Student: The target is a DUF2250 domain-containing protein from Thermoprotei: MNFNYFRDLLKTLKNKEITSEDEKKVVLYFIKNISVGEILALRELEILGVKNPTRTIRSLILKGVLEKGEGCYNLAKDIREELFRLKHRGVIRI

The starting design is a 63-residue minibinder: MVEVEEIEPSDVDYDEAFKLLLQILQYSKDDITIVLLDEEDNVRYEYRLKDGKWYRYRSPLEN

Where do they meet?

Tutor: The binder's first helix lies against a hydrophobic surface including target F6, L10, L13 and L28, bordered by lysines. Its second strand pairs with the backbone of target V91 and R93. All structures and binding outcomes here are computed, not measured.

Student: The first trial mutates the binder: Y to L at position 27, I to M at 34 and L to Q at 37. What happens?

Tutor: Predicted binding is much weaker. In the parent sequence, our running best, these positions contact target E21, F6 and Y5 respectively, among others. The variant cannot be placed reliably, so the cause is unclear.

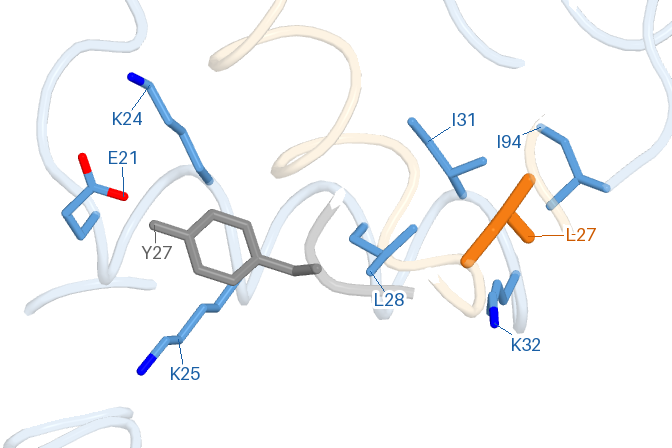
Y to L at position 27, overlaid on the parent pose near target E21, K24 and K25, with the old side chain gray, the new orange and the target blue. These views use one predicted model apiece and draw its polar contacts as dashes; only those that persist from model to model count as bonds in the text.

Student: What about A to T at position 17, L to Y at 25 and I to V at 32?

Tutor: That is a predicted loss. Tyrosine reaches target L28 and I31 more fully, but binder F18 and L21 lose target L10. Added bulk may displace the helix.

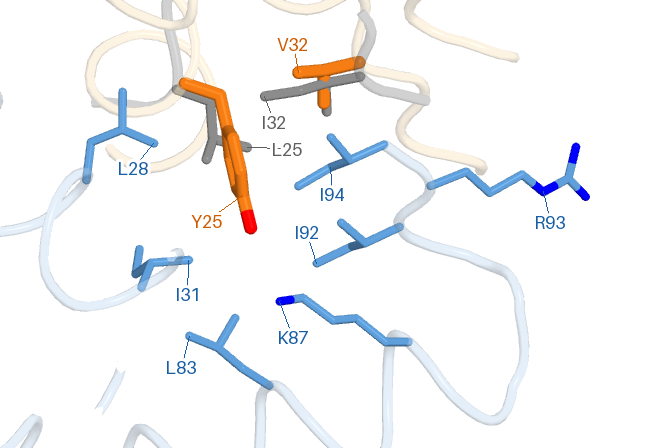
L to Y at position 25 and I to V at 32, near target L28, I31 and I94.

Student: And Y to M at position 27 with L to I at 37?

Tutor: The calculation disfavors it. Position 27 loses target E21, position 37 loses target Y5, and binder D41 gives up its bonds to target Y5 and R89.

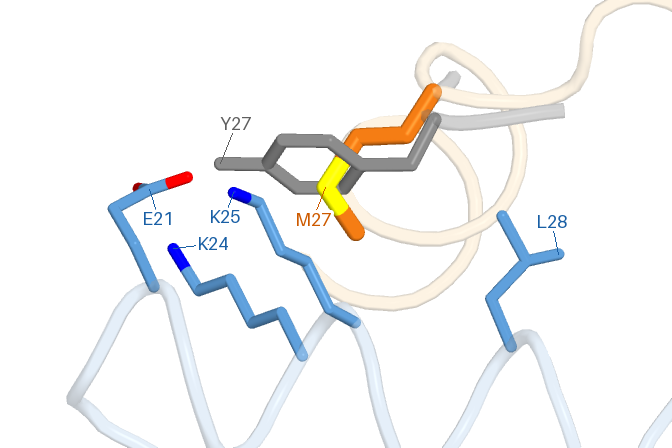
Y to M at position 27, near target E21, K24 and K25.

Student: L to F at position 21, L to V at 25 and L to I at 36?

Tutor: These are expected to reduce affinity greatly. Position 21 trades target F6 for L9 and I92, perhaps because the ring seats differently, though the contacts do not explain so large a drop.

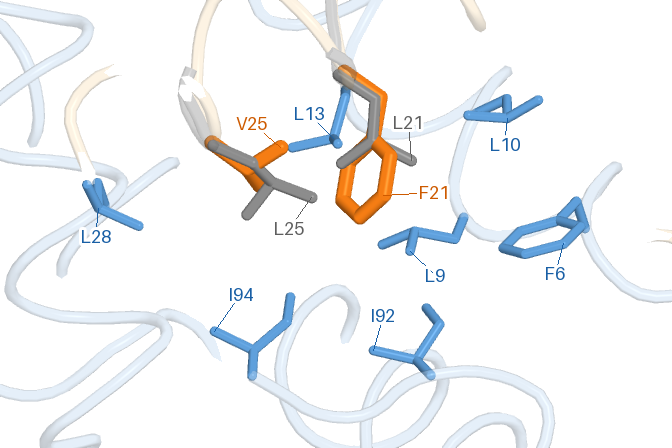
L to F at position 21 and L to V at 25, near target F6, L10 and L28.

Student: How about F to Y at position 18 and L to F at 25?

Tutor: A large predicted loss follows. Position 18 exchanges target F3 for F6. Binder F25 settles against target L28, I31 and I94, but binder L21, S28 and I34 each lose packing, suggesting crowding.

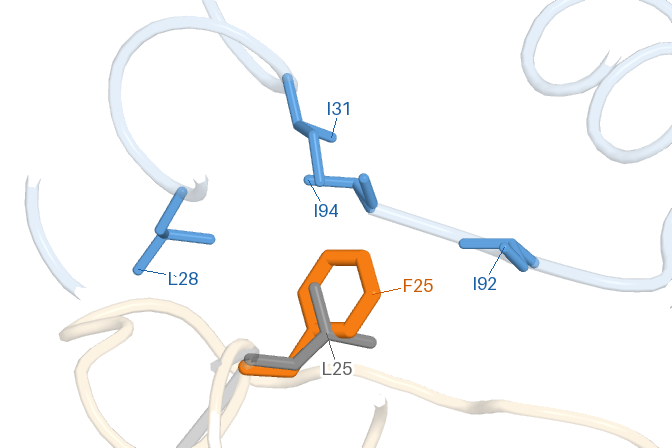
L to F at position 25, near target L28, I31 and I94.

Student: A to N at position 17, Y to K at 27 and T to I at 33?

Tutor: The set is predicted to be very damaging. The lysine forms a salt bridge with target E21, yet binder L21 loses target L13 and binder D41 loses its polar links. A new charge pair need not improve the whole interface.

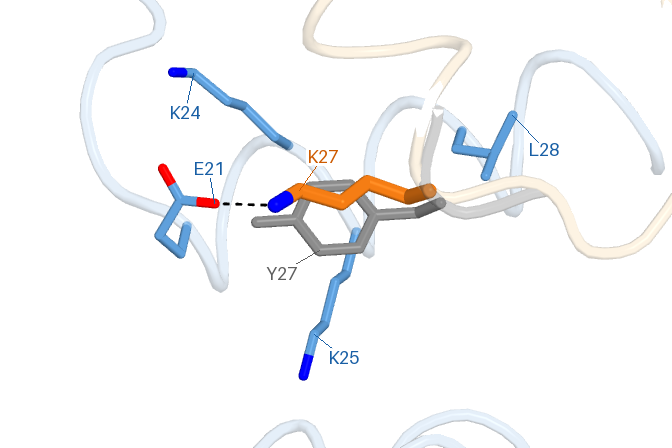
Y to K at position 27, near target E21, K24 and K25.

Student: What of L to V at position 25, D to E at 30 and I to L at 34?

Tutor: Predicted binding is far weaker. The salt bridge from position 30 to target K32 survives, but position 34 loses target F6. Leucine branches differently from isoleucine and may fit less well.

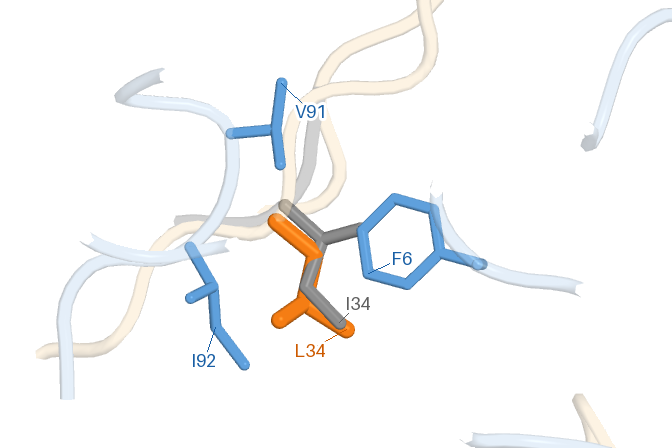
I to L at position 34, near target F6, V91 and I92.

Student: Y to I at position 14, Y to Q at 27 and D to S at 38?

Tutor: They are predicted to be tolerated, with little change, so the parent sequence stays. Isoleucine keeps target F3 but loses M1. Glutamine replaces the ring's packing with a hydrogen bond to target E21, possibly offsetting losses.

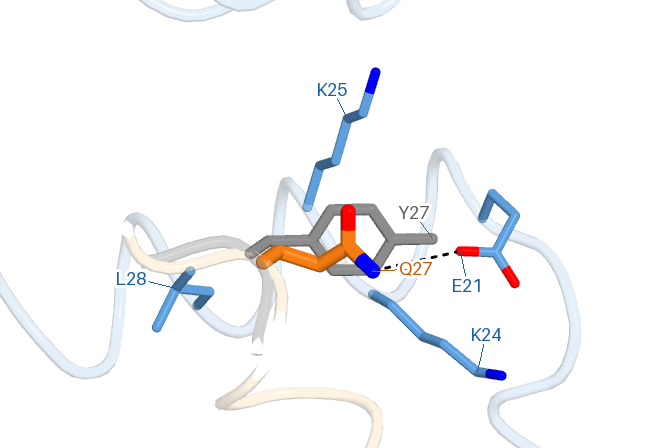
Y to Q at position 27, near target E21, K24 and K25.

Student: And I to Q at position 24 with D to E at 38?

Tutor: The calculation strongly disfavors them and finds no dependable pose. Binder I24 nestles among target I18, K24, V27 and L28 in the parent sequence, and burying a polar amide there is plausibly costly.

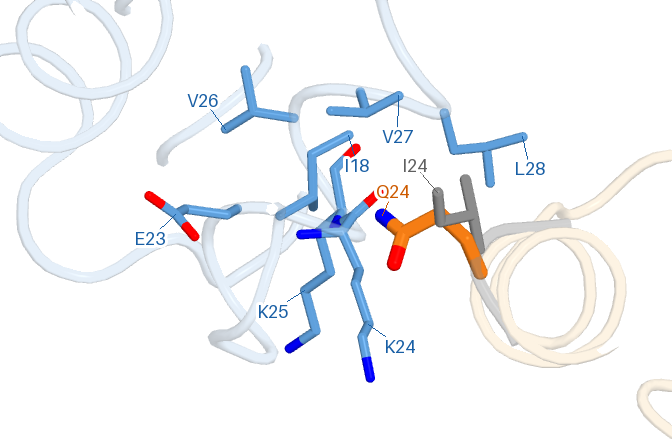
I to Q at position 24, overlaid on the parent pose near target I18, K24, V27 and L28.

Student: Y to F at position 14, A to L at 17 and F to V at 18?

Tutor: This trial brings a large predicted loss. The original residues cover target M1, F3 and L10. Redistributing their bulk may spoil that fit, but the new arrangement is uncertain.

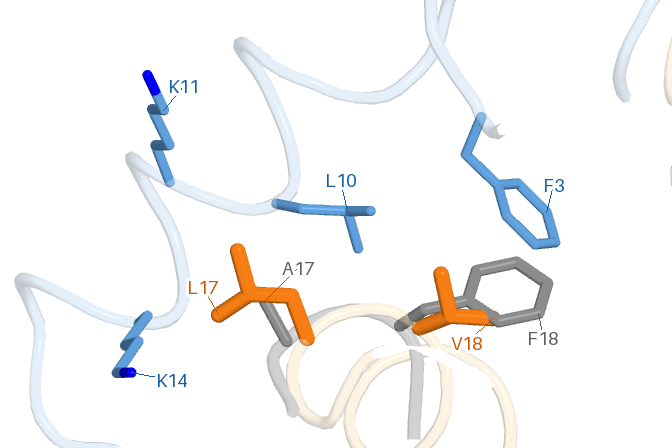
A to L at position 17 and F to V at 18, near target F3, L10 and K14.

Student: What about A to I at position 17 and D to E at 41?

Tutor: Expected affinity falls sharply, and no trustworthy complex emerges. Binder A17 sits against target L10, where isoleucine may lack room. Lengthening binder D41 could also disturb its bonds to target Y5 and R89.

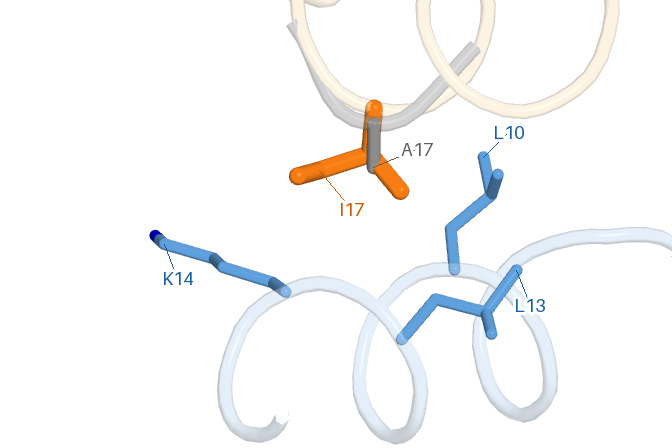
A to I at position 17, near target L10, L13 and K14.

Student: K to R at position 29 and E to Q at 39?

Tutor: Predicted binding is essentially unchanged, and the parent sequence is kept. Before and after, these loop positions only graze target K32 and N2, respectively.

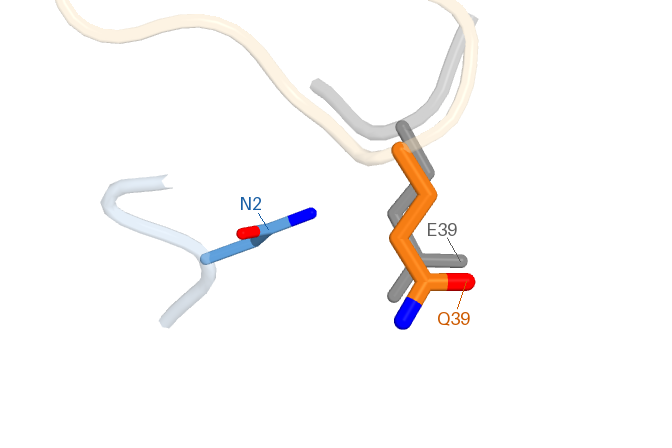
E to Q at position 39, near target N2.

Student: F to H at position 18 with D to E at 38?

Tutor: The pair is predicted to be severely damaging. Target F3 loses binder positions 14, 18 and 36, suggesting that the more polar histidine cannot hold this hydrophobic cluster together. The glutamate finds no lasting partner.

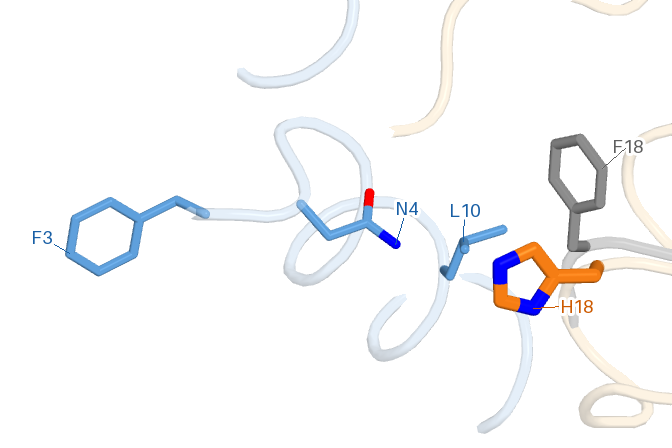
F to H at position 18, near target F3, N4 and L10.

Student: L to P at position 20, Y to T at 27 and L to M at 36?

Tutor: These are heavily disfavored by the calculation, leaving no reliable contacts to compare. Proline may disrupt the helix, while the other mutations alter side chains that meet target K24 and F6.

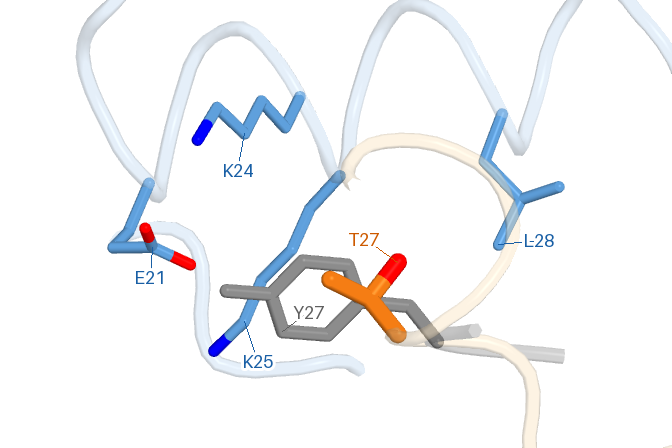
Y to T at position 27, near target E21, K24 and K25.

Student: A to G at position 17, Y to F at 27 and V to I at 35?

Tutor: This is a predicted gain, and it becomes the parent sequence. Phenylalanine retains target E21, K24 and K25, so the hydroxyl seems dispensable, and isoleucine preserves pairing with target V91. Glycine only brushes target L10, but binder E16 and L20 now rest against target K14 and I18, perhaps because the helix sits closer. No mutation can be credited alone.

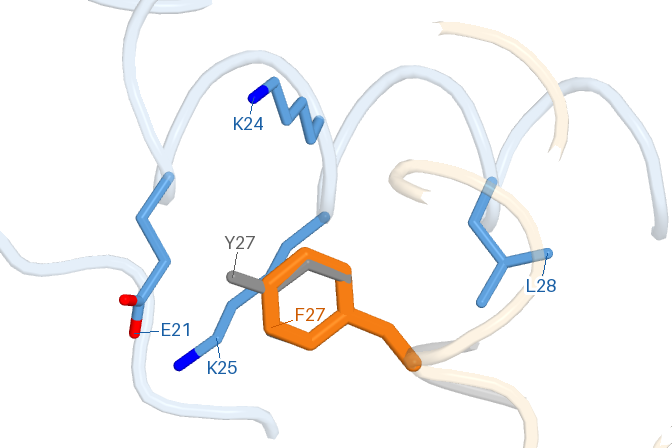
Y to F at position 27, near target E21, K24 and K25.

Student: And E to T at position 5 with D to Q at 38?

Tutor: Predicted binding is stronger, and both are carried forward. Position 38 trades a backbone hydrogen bond to target N4 for packing against target M1 and N2 and a hydrogen bond to the N2 backbone. Binder L37 takes over the N4 link, though contacts with target Y5 disappear. Position 5 has no persistent contact either way, but its contribution cannot be excluded.

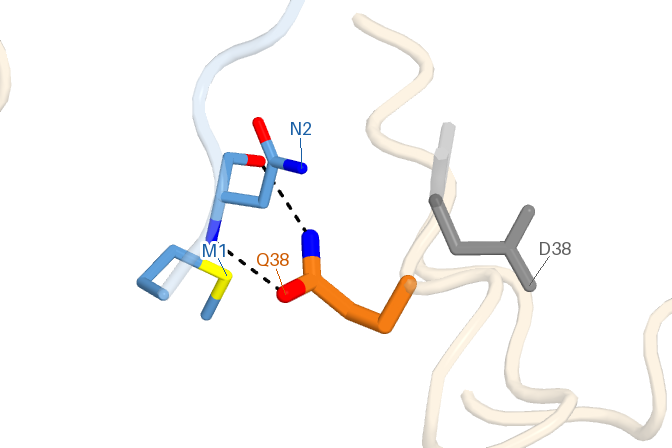
D to Q at position 38, near target M1 and N2.

Student: Which design is best overall?

Tutor: The one carrying T5, G17, F27, I35 and Q38, with a confidently modelled interface and much stronger predicted binding than the start: MVEVTEIEPSDVDYDEGFKLLLQILQFSKDDITIILLQEEDNVRYEYRLKDGKWYRYRSPLEN

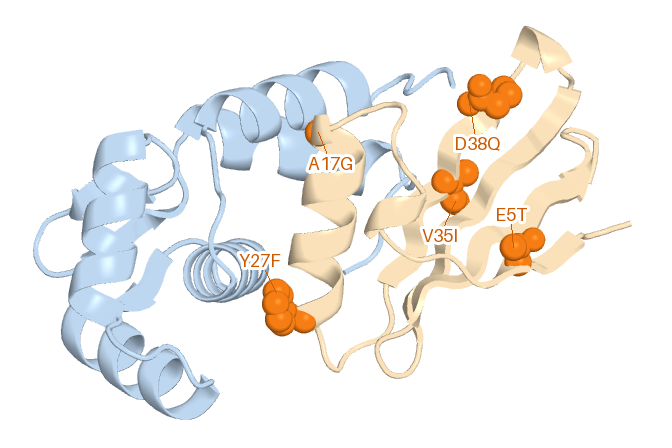
The final complex, with the target pale blue, the binder pale orange and side chains differing from the start as orange spheres.

Student: So what does this target want from a binder?

Tutor: The predictions favor hydrophobic F18, L21 and I24 on the binder's helix, covering the target from F3 and L10 to L28. On the binder's strand, they favor I34 and L36 against target F6, with backbone pairing through positions 33 and 35. At the edges, binder Q23 and D30 meet target lysines, F27 offers a ring, and Q38 reaches the target's N-terminus.

Because mutations come in groups, individual preferences remain inferences. Still, the predictions favor keeping binder position 17 tiny and leucine at 25, and avoiding polar replacements at 18 or 24, reshaped side chains at 21, 34 or 36, and proline within the helix.